# Design review: a minibinder against flavohemoprotein

The starting design is a helical minibinder of 86 residues, aimed at a flavohemoprotein.

Target sequence: MLSNETRSIIKSTVPVLEDHGVTITSAFYKNLFEAHPELLNIFNHANQAQGRQQTALAKAVYAAAVHIDDLAEIMPAIIQIAHKHVSLGVKPEHYPIVGEHLLKAMKEVLGDAATDDIIDAWAEAYSVIADAFIDMEKNMYRKTAAQENGCAGKRLDVF

Starting binder: SEEEKALRKMRELMRKVEERAPSSVLEKILSMSDDDAIIAFFKFQHKFQPGPSIFDDIGSYVYTVEEIVELFREYLREILARRRAQ

Backbone model:
């Protein structure tokens, strides 16, 4: 669980995220796809061209900051996101990559305002949240594989 | 309203599903658990109706997983019924 100090630092970034969230997530996606073009298949190209993906991620980062003291308040959304990640083929190894580029984008956009304390707090928060997603998604993949094996071992092919 | 927008998007998606997906796929989905059915729903959405990231919906989820799955199954049954009547 996150310390009181870490949660306090995360909450202190709420005004900055309100002002600069989309700028941060725009830098994130630009840098992410320059470094990892293979991830374009997971993230819908049409949504990026229209700016919807950047806005969506900014809202998610903002919601995490606002609800950092009790993420259970947004658990229904988190569960739905985890199912969507499974449907997209998101894997555990994608989470460190996303985390690295999110923190870099915060530093790039916020400059001197992104103190070491802020970056360290968000690195810790991201790791905790990512571990929760990884665990939920592993269970969802296991259930799918077990059901396919029980039904003659065939993978579900909806397409 | 957000409900009206969500239902319109759902109808548009299911129209494309009816045009493209074979009955065997729809019947398989109807036999799935809620967890597997919602994953199948999102796979159709990714294929036929690219939309905003799920993060767009964090602050104002219109429907729960259970509600989406129930509506999805209703549409699938209607499609299969129409195909049997033809």
């Amino acid at each position: 669980m996150l310390s009181n100090e870490t949660r306090s630092i995360i909450k202190s970034t709420v005004p900055v995220l309100e002002d600069h969230g989309v700028t941060i997530t725009s830098a994130f996606y630009k840098n992410l796809f320059e470094a990892h073009p293979e991830l374009l298949n997971i993230f819908n190209h049409a949504n990026q061209a229209q700016g919807r993906q950047q806005t969506a991620l900014a809202k998610a980062v903002y919601a995490a900051a606002v609800h950092i003291d009790d993420l259970a308040e947004i658990m229904p959304a988190i569960i739905q996101i985890a199912h969507k990640h499974v449907s997209l083929g998101v894997k555990p190894e994608h989470y460190p990559i996303v985390g690295e580029h999110l923190l870099k984008a915060m530093k790039e956009v916020l400059g001197d305002a992104a103190t070491d304390d802020i970056i360290d707090a968000w690195a810790e928060a991201y790791s905790v949240i990512a571990d929760a997603f990884i665990d939920m998604e592993k269970n969802m993949y296991r259930k799918t594989a077990a059901q396919e094996n029980g039904c003659a071992g065939k993978r579900l092919d909806v397409f | 309203s957000e409900e009206e927008k969500a239902l319109r998007k759902m109808r548009e998606l299911m129209r494309k599903v009816e045009e493209r997906a074979p009955s065997s796929v729809l019947e398989k989905i109807l036999s799935m658990s809620d967890d597997d059915a919602i994953i199948a729903f999102f796979k159709f959405q990714h294929k036929f109706q690219p939309g905003p990231s799920i993060f767009d919906d964090i602050g104002s989820y219109v429907y729960t997983v259970e509600e989406i799955v129930e509506l999805f199954r209703e549409y699938l049954r209607e499609i299969l019924a129409r195909r049997r009547a033809q």

The binder's third helix lies along the target helix bearing Gln80, His83, Lys84 and Ser87, and also reaches target residues Lys143 to Gln147 and the tail ending in Phe159. The fourth helix sits near the target's Ala56 and Ile81. All structures and outcomes here are computed from predicted interfaces, not measured.

Each variant is compared with the parent sequence, the best design up to that point.

## F42L and K43N

Binder Phe42 rests against target Gln80, His83 and Lys84, and Lys43 against Ser87 and Val158. Together, F42L and K43N are predicted to impair binding. No reliable pose emerges, so the pair is dropped. Shortening both side chains may leave the central helix poorly supported.

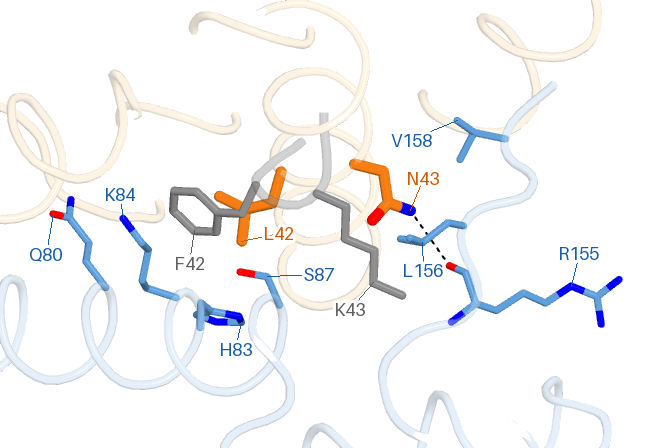
F42L and K43N near target Gln80, His83, Lys84 and Ser87, with old side chains gray, new ones orange and target residues blue. Here and below, any dashes link polar atoms that lie close in one sampled model; the discussion ignores those that don't recur across predictions.

## P50S and D56Q

Binder Pro50 grazes target Asn44 and Asn47, while Asp56 hydrogen-bonds to the backbone of target Ala56. With P50S and D56Q, predicted affinity holds steady, and the parent stays. Ser50 meets Asn47 and hydrogen-bonds to target Arg52, but Gln56 only brushes Gln80 and Ile81. One polar contact may simply replace another.

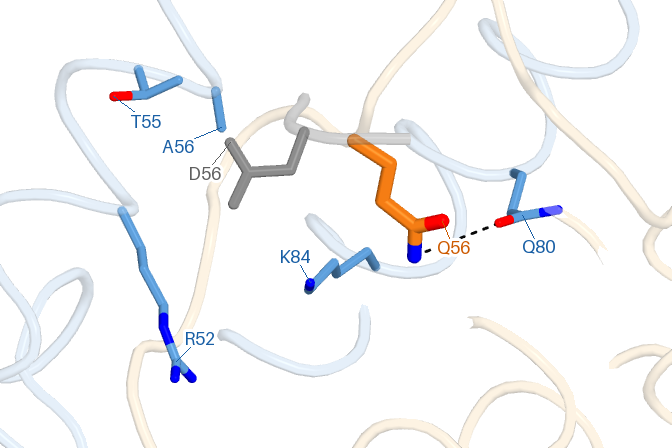
D56Q near target Arg52, Ala56 and Gln80.

## I39K and D56E

Binder Ile39 packs against target His83, Val86 and Ser87, and Asp56 against Ala56. The I39K and D56E variant is predicted to perform worse than the parent and is discarded. Its placement is uncertain. Burying a charge beside Val86 is a plausible cost, though D56E could also contribute.

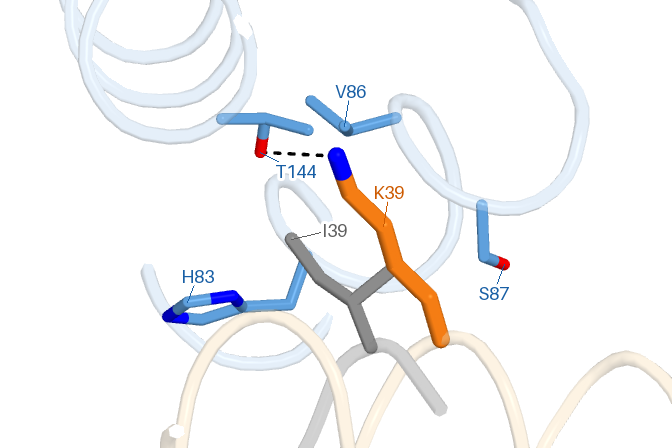
I39K near target His83, Val86 and Ser87.

## D36V and S53E

Binder Asp36 hydrogen-bonds to target Thr144 and touches Gln147, while Ser53 touches target Gln53. If D36V and S53E are introduced, predicted binding improves greatly, making this the new parent.

Val36 packs against Lys143, Thr144 and Gln147, and binder Ser33 gains hydrogen bonds to Gln147. Glu53 finds no lasting partner. Valine probably suits the nonpolar parts of these side chains and avoids the cost of stripping water from a carboxylate, although neither mutation is tested alone.

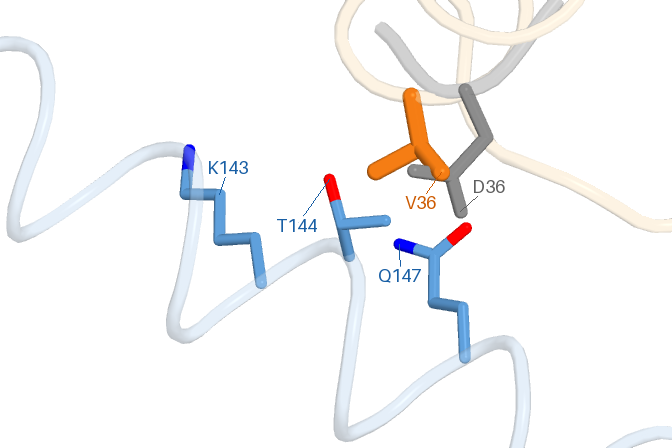
D36V beside target Lys143, Thr144 and Gln147.

## K28L and Y61A

Binder Lys28 lies against target Cys151, Lys154 and Leu156, hydrogen-bonding to the Lys154 backbone. Tyr61 touches target Ala77. Introducing K28L and Y61A has little effect on modelled binding, and neither is kept. Leu28 loses the hydrogen bond but adds Glu148 and Arg155, while Ala61 disengages and binder Tyr63 and Val65 leave Gln80. Gains and losses may cancel.

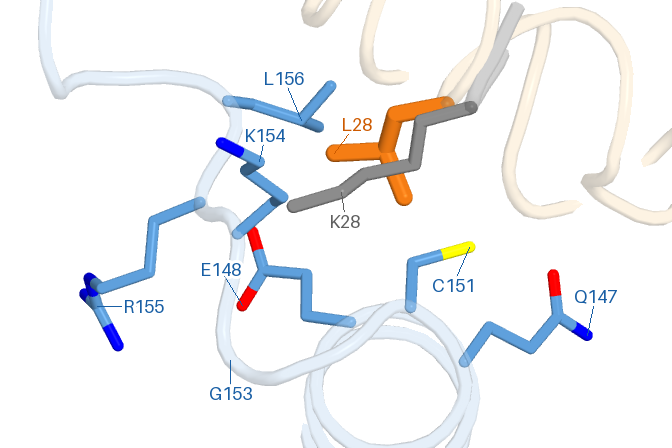
K28L near target Glu148, Cys151, Lys154 and Leu156.

## V25A and F42Y

Binder Val25 has no stable target contact in this parent, and Phe42 packs against target His83 and Lys84. With V25A and F42Y, computed affinity stays level, so the parent stands. Ala25 remains unengaged. Tyr42 keeps the ring's contacts, reaches Ser87 and hydrogen-bonds to Gln80, suggesting room for a hydroxyl but little reward.

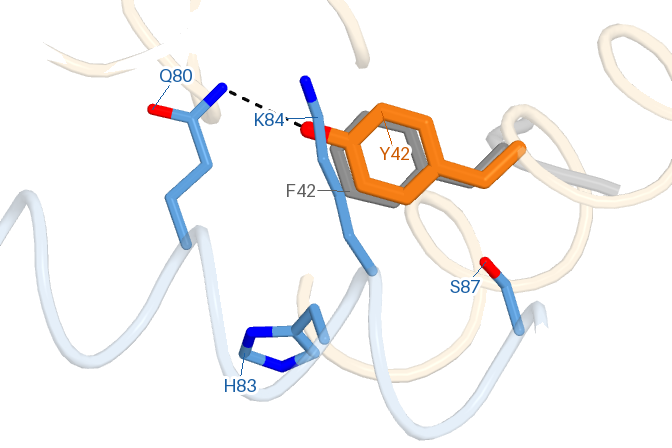
F42Y among target Gln80, His83, Lys84 and Ser87.

## K47P and P52N

Binder Lys47 leans on target Phe159, and Pro52 on target Arg52. The K47P and P52N variant fares worse than the parent in prediction and is set aside. Pro47 loses Phe159, and Asn52 only skims Arg52. Proline lacks a backbone hydrogen-bond donor and may distort the end of the third helix.

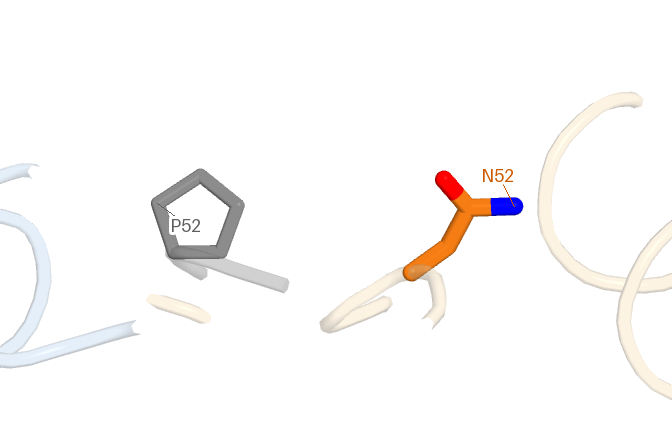
P52N, with the old binder laid onto the new pose and no target residue near enough to draw.

## K28F and I38A

Binder Lys28 contacts target Cys151, Lys154 and Leu156, and Ile38 contacts His83. With K28F and I38A in place, binding is expected to improve, and both carry forward.

Phe28 spreads over Glu148, Cys151, Lys154, Arg155 and Leu156. Ala38 still touches His83, to which binder Asp35 now hydrogen-bonds through the side chain instead of the backbone. The ring may cover the target loop better, or alanine may let the helix settle closer.

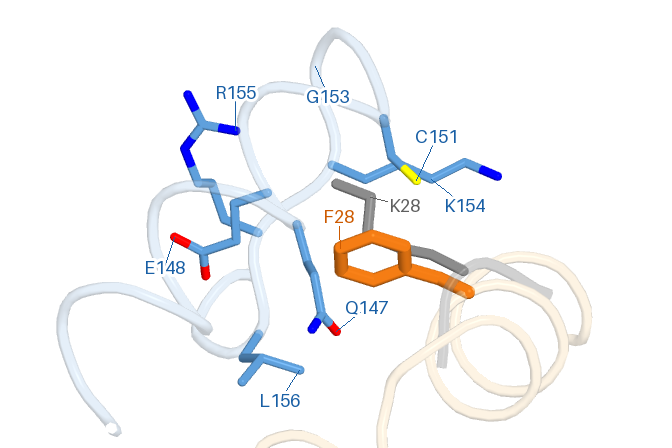
K28F beside target Glu148, Cys151, Lys154, Arg155 and Leu156.

## H46N and I58S

Binder His46 touches target His45, Ser87 and Leu88 and hydrogen-bonds to Ser87, while Ile58 has no persistent contact. H46N and I58S leave predicted binding essentially unchanged and are not adopted. Asn46 hydrogen-bonds to Lys84 and Ser87 and keeps Leu88, while Ser58 stays unengaged. An amide can apparently fill histidine's polar role here.

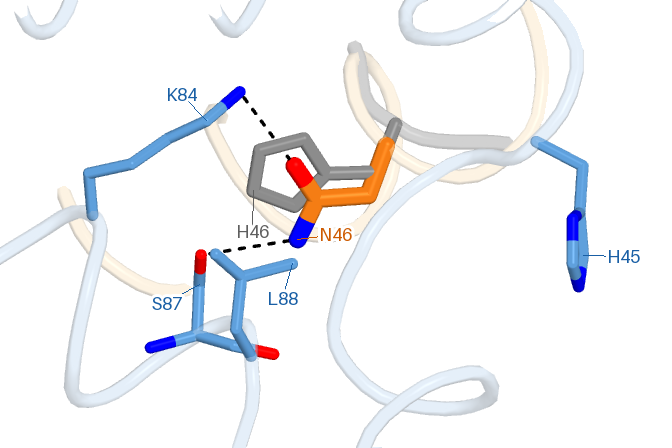
H46N near target His45, Lys84, Ser87 and Leu88.

## F28K and E53S

Binder Phe28 covers the target loop around Cys151, and Glu53 grazes target Arg52. With F28K and E53S restoring the starting residues, modelled affinity holds, and the parent is retained. Lys28 touches only Glu148 and Cys151, while Ser53 brushes Lys84 and Leu88. This hints that Val36 and Ala38 matter more than the mutations they arrived with.

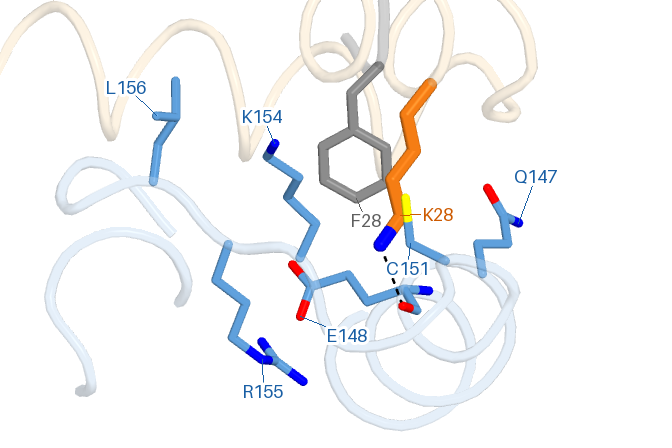
F28K near target Glu148, Cys151 and Lys154.

## F28L and P50M

Binder Phe28 spans target Glu148, Cys151 and Lys154 to Leu156, whereas Pro50 has no steady partner. The F28L and P50M variant is predicted to perform on par with the parent, which stays. Leu28 keeps Cys151 and Lys154, and Met50 just reaches target Asn44. Full coverage of the loop seems dispensable.

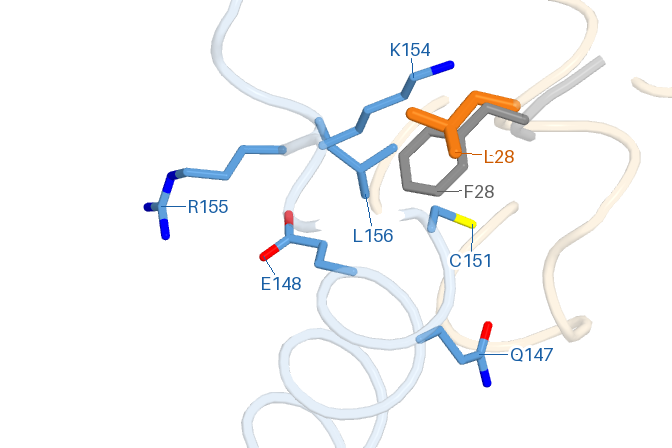
F28L near target Cys151, Lys154 and Leu156.

## F44H and T64I

Binder Phe44 packs against target Phe159, and Thr64 lightly touches Gln80. If F44H and T64I are introduced, predicted binding weakens sharply, and the pair is rejected. No dependable pose remains. A more polar ring may spoil the hydrophobic packing around Phe159, but T64I cannot be excluded.

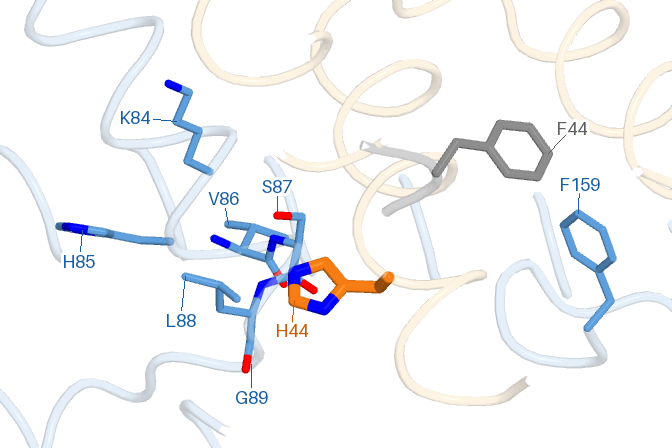
F44H near target Ser87, Leu88 and Phe159, with the variant laid onto the earlier design's pose.

## I54Q and D57S

Binder Ile54 makes no lasting contact, while Asp57 forms a salt bridge with target Lys59. I54Q and D57S have no clear effect on computed binding and are left out. Gln54 skims Lys84, and Ser57 loses the bridge, which may be too exposed to water to contribute much.

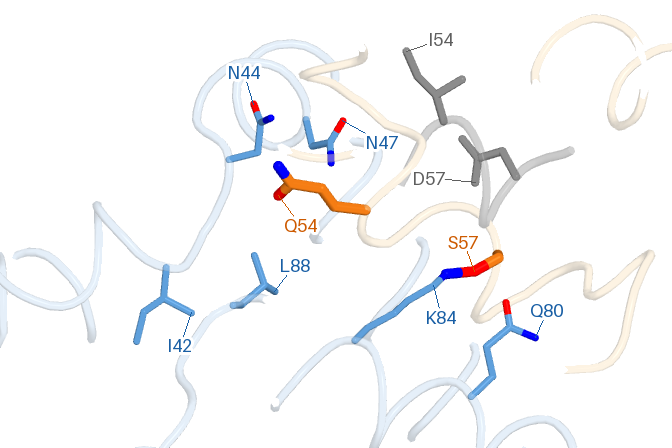
I54Q and D57S near target Asn47, Gln80 and Lys84, with the old binder laid onto the new pose.

## P22Y and I68D

Binder Pro22 grazes target Phe159, and Ile68 grazes Gln80. With P22Y and I68D, predicted affinity falls, so the parent stands. Tyr22 finds no stable partner, while Asp68 and binder Tyr61 gain hydrogen bonds to Gln80. These contacts do not explain the loss; the binder's own fold may be disturbed.

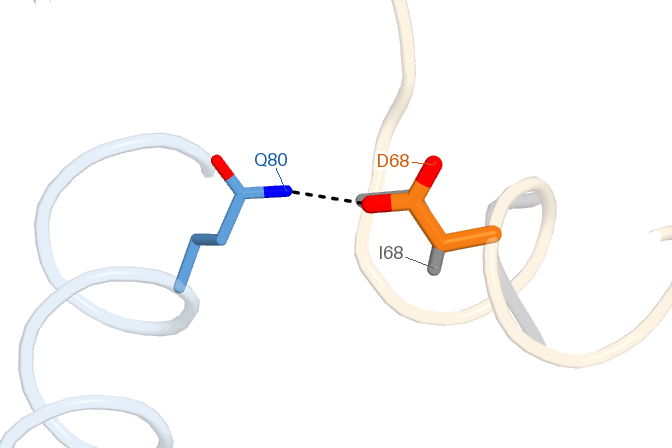
I68D beside target Gln80.

## F28Y and K43E

Binder Phe28 rests on the target's Cys151 loop, and Lys43 on Ser87 and Leu156. The F28Y and K43E variant roughly matches the parent in prediction and is not kept. Tyr28 touches Gln147 and Cys151, and Glu43 retains Ser87. Binder Ile29 picks up Leu156, perhaps compensating, and a positive charge at position 43 appears unnecessary.

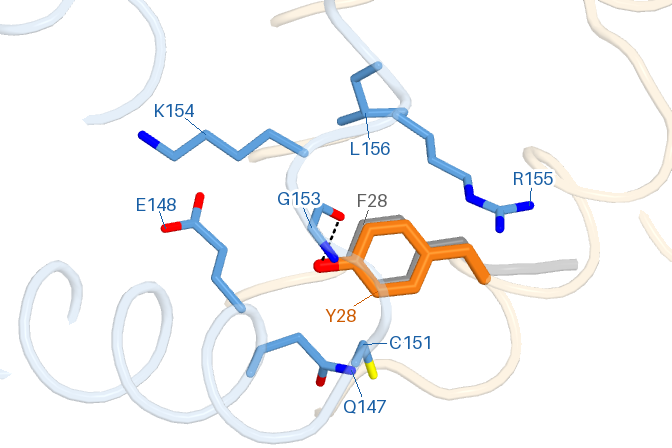
F28Y near target Gln147, Cys151 and Leu156.

## F44Y and E53R

Binder Phe44 contacts target Phe159, and Glu53 sits at the edge of target Arg52. If F44Y and E53R are introduced, binding is predicted to weaken greatly, and both are discarded. The pose cannot be trusted. Added polarity at position 44 may again be responsible, or Arg53 may repel Arg52.

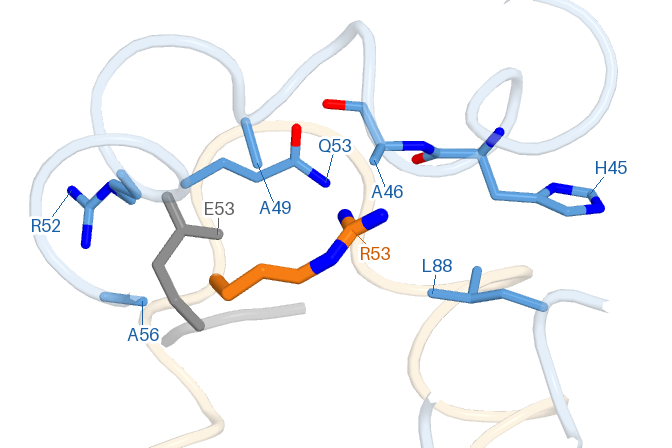
E53R near target Arg52, Gln53 and Ala56, with the variant laid onto the earlier design's pose.

## The resulting design

The best design carries K28F, D36V, I38A and S53E. Its predicted binding is far better than the starting design's, and its interface is confidently modelled.

Final binder: SEEEKALRKMRELMRKVEERAPSSVLEFILSMSDDVAAIAFFKFQHKFQPGPEIFDDIGSYVYTVEEIVELFREYLREILARRRAQ

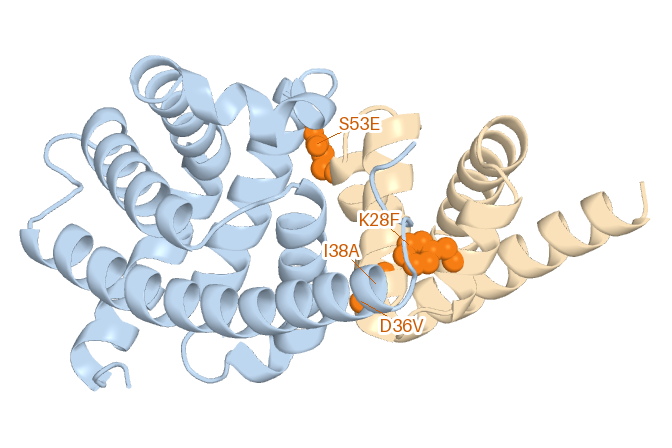
The whole final complex, with the target pale blue, the binder pale orange and side chains that differ from the start as orange spheres.

## What this target wants

The predictions favor an interface carried by the binder's third helix, though paired mutations make each assignment an inference. They support valine at position 36 against target Lys143, Thr144 and Gln147, and a small residue at 38 beside His83. They also favor hydrophobic Ile39 near Val86, phenylalanine or tyrosine at 42 over His83 and Lys84, and Phe44 against Phe159. Position 46 takes histidine or asparagine, both of which hydrogen-bond to Ser87.

Binder position 28 accepts aromatic, aliphatic and charged side chains, and positions 50, 54, 57 and 58 tolerate the substitutions tried.

The models argue most strongly against more polar rings at position 44. They also caution against lysine at 39, proline at 47, arginine at 53, shortening 42 and 43 together, and combining P22Y with I68D. Extra hydrogen bonds to target Gln80 come with no predicted gain, so preserving the central packing looks the better priority.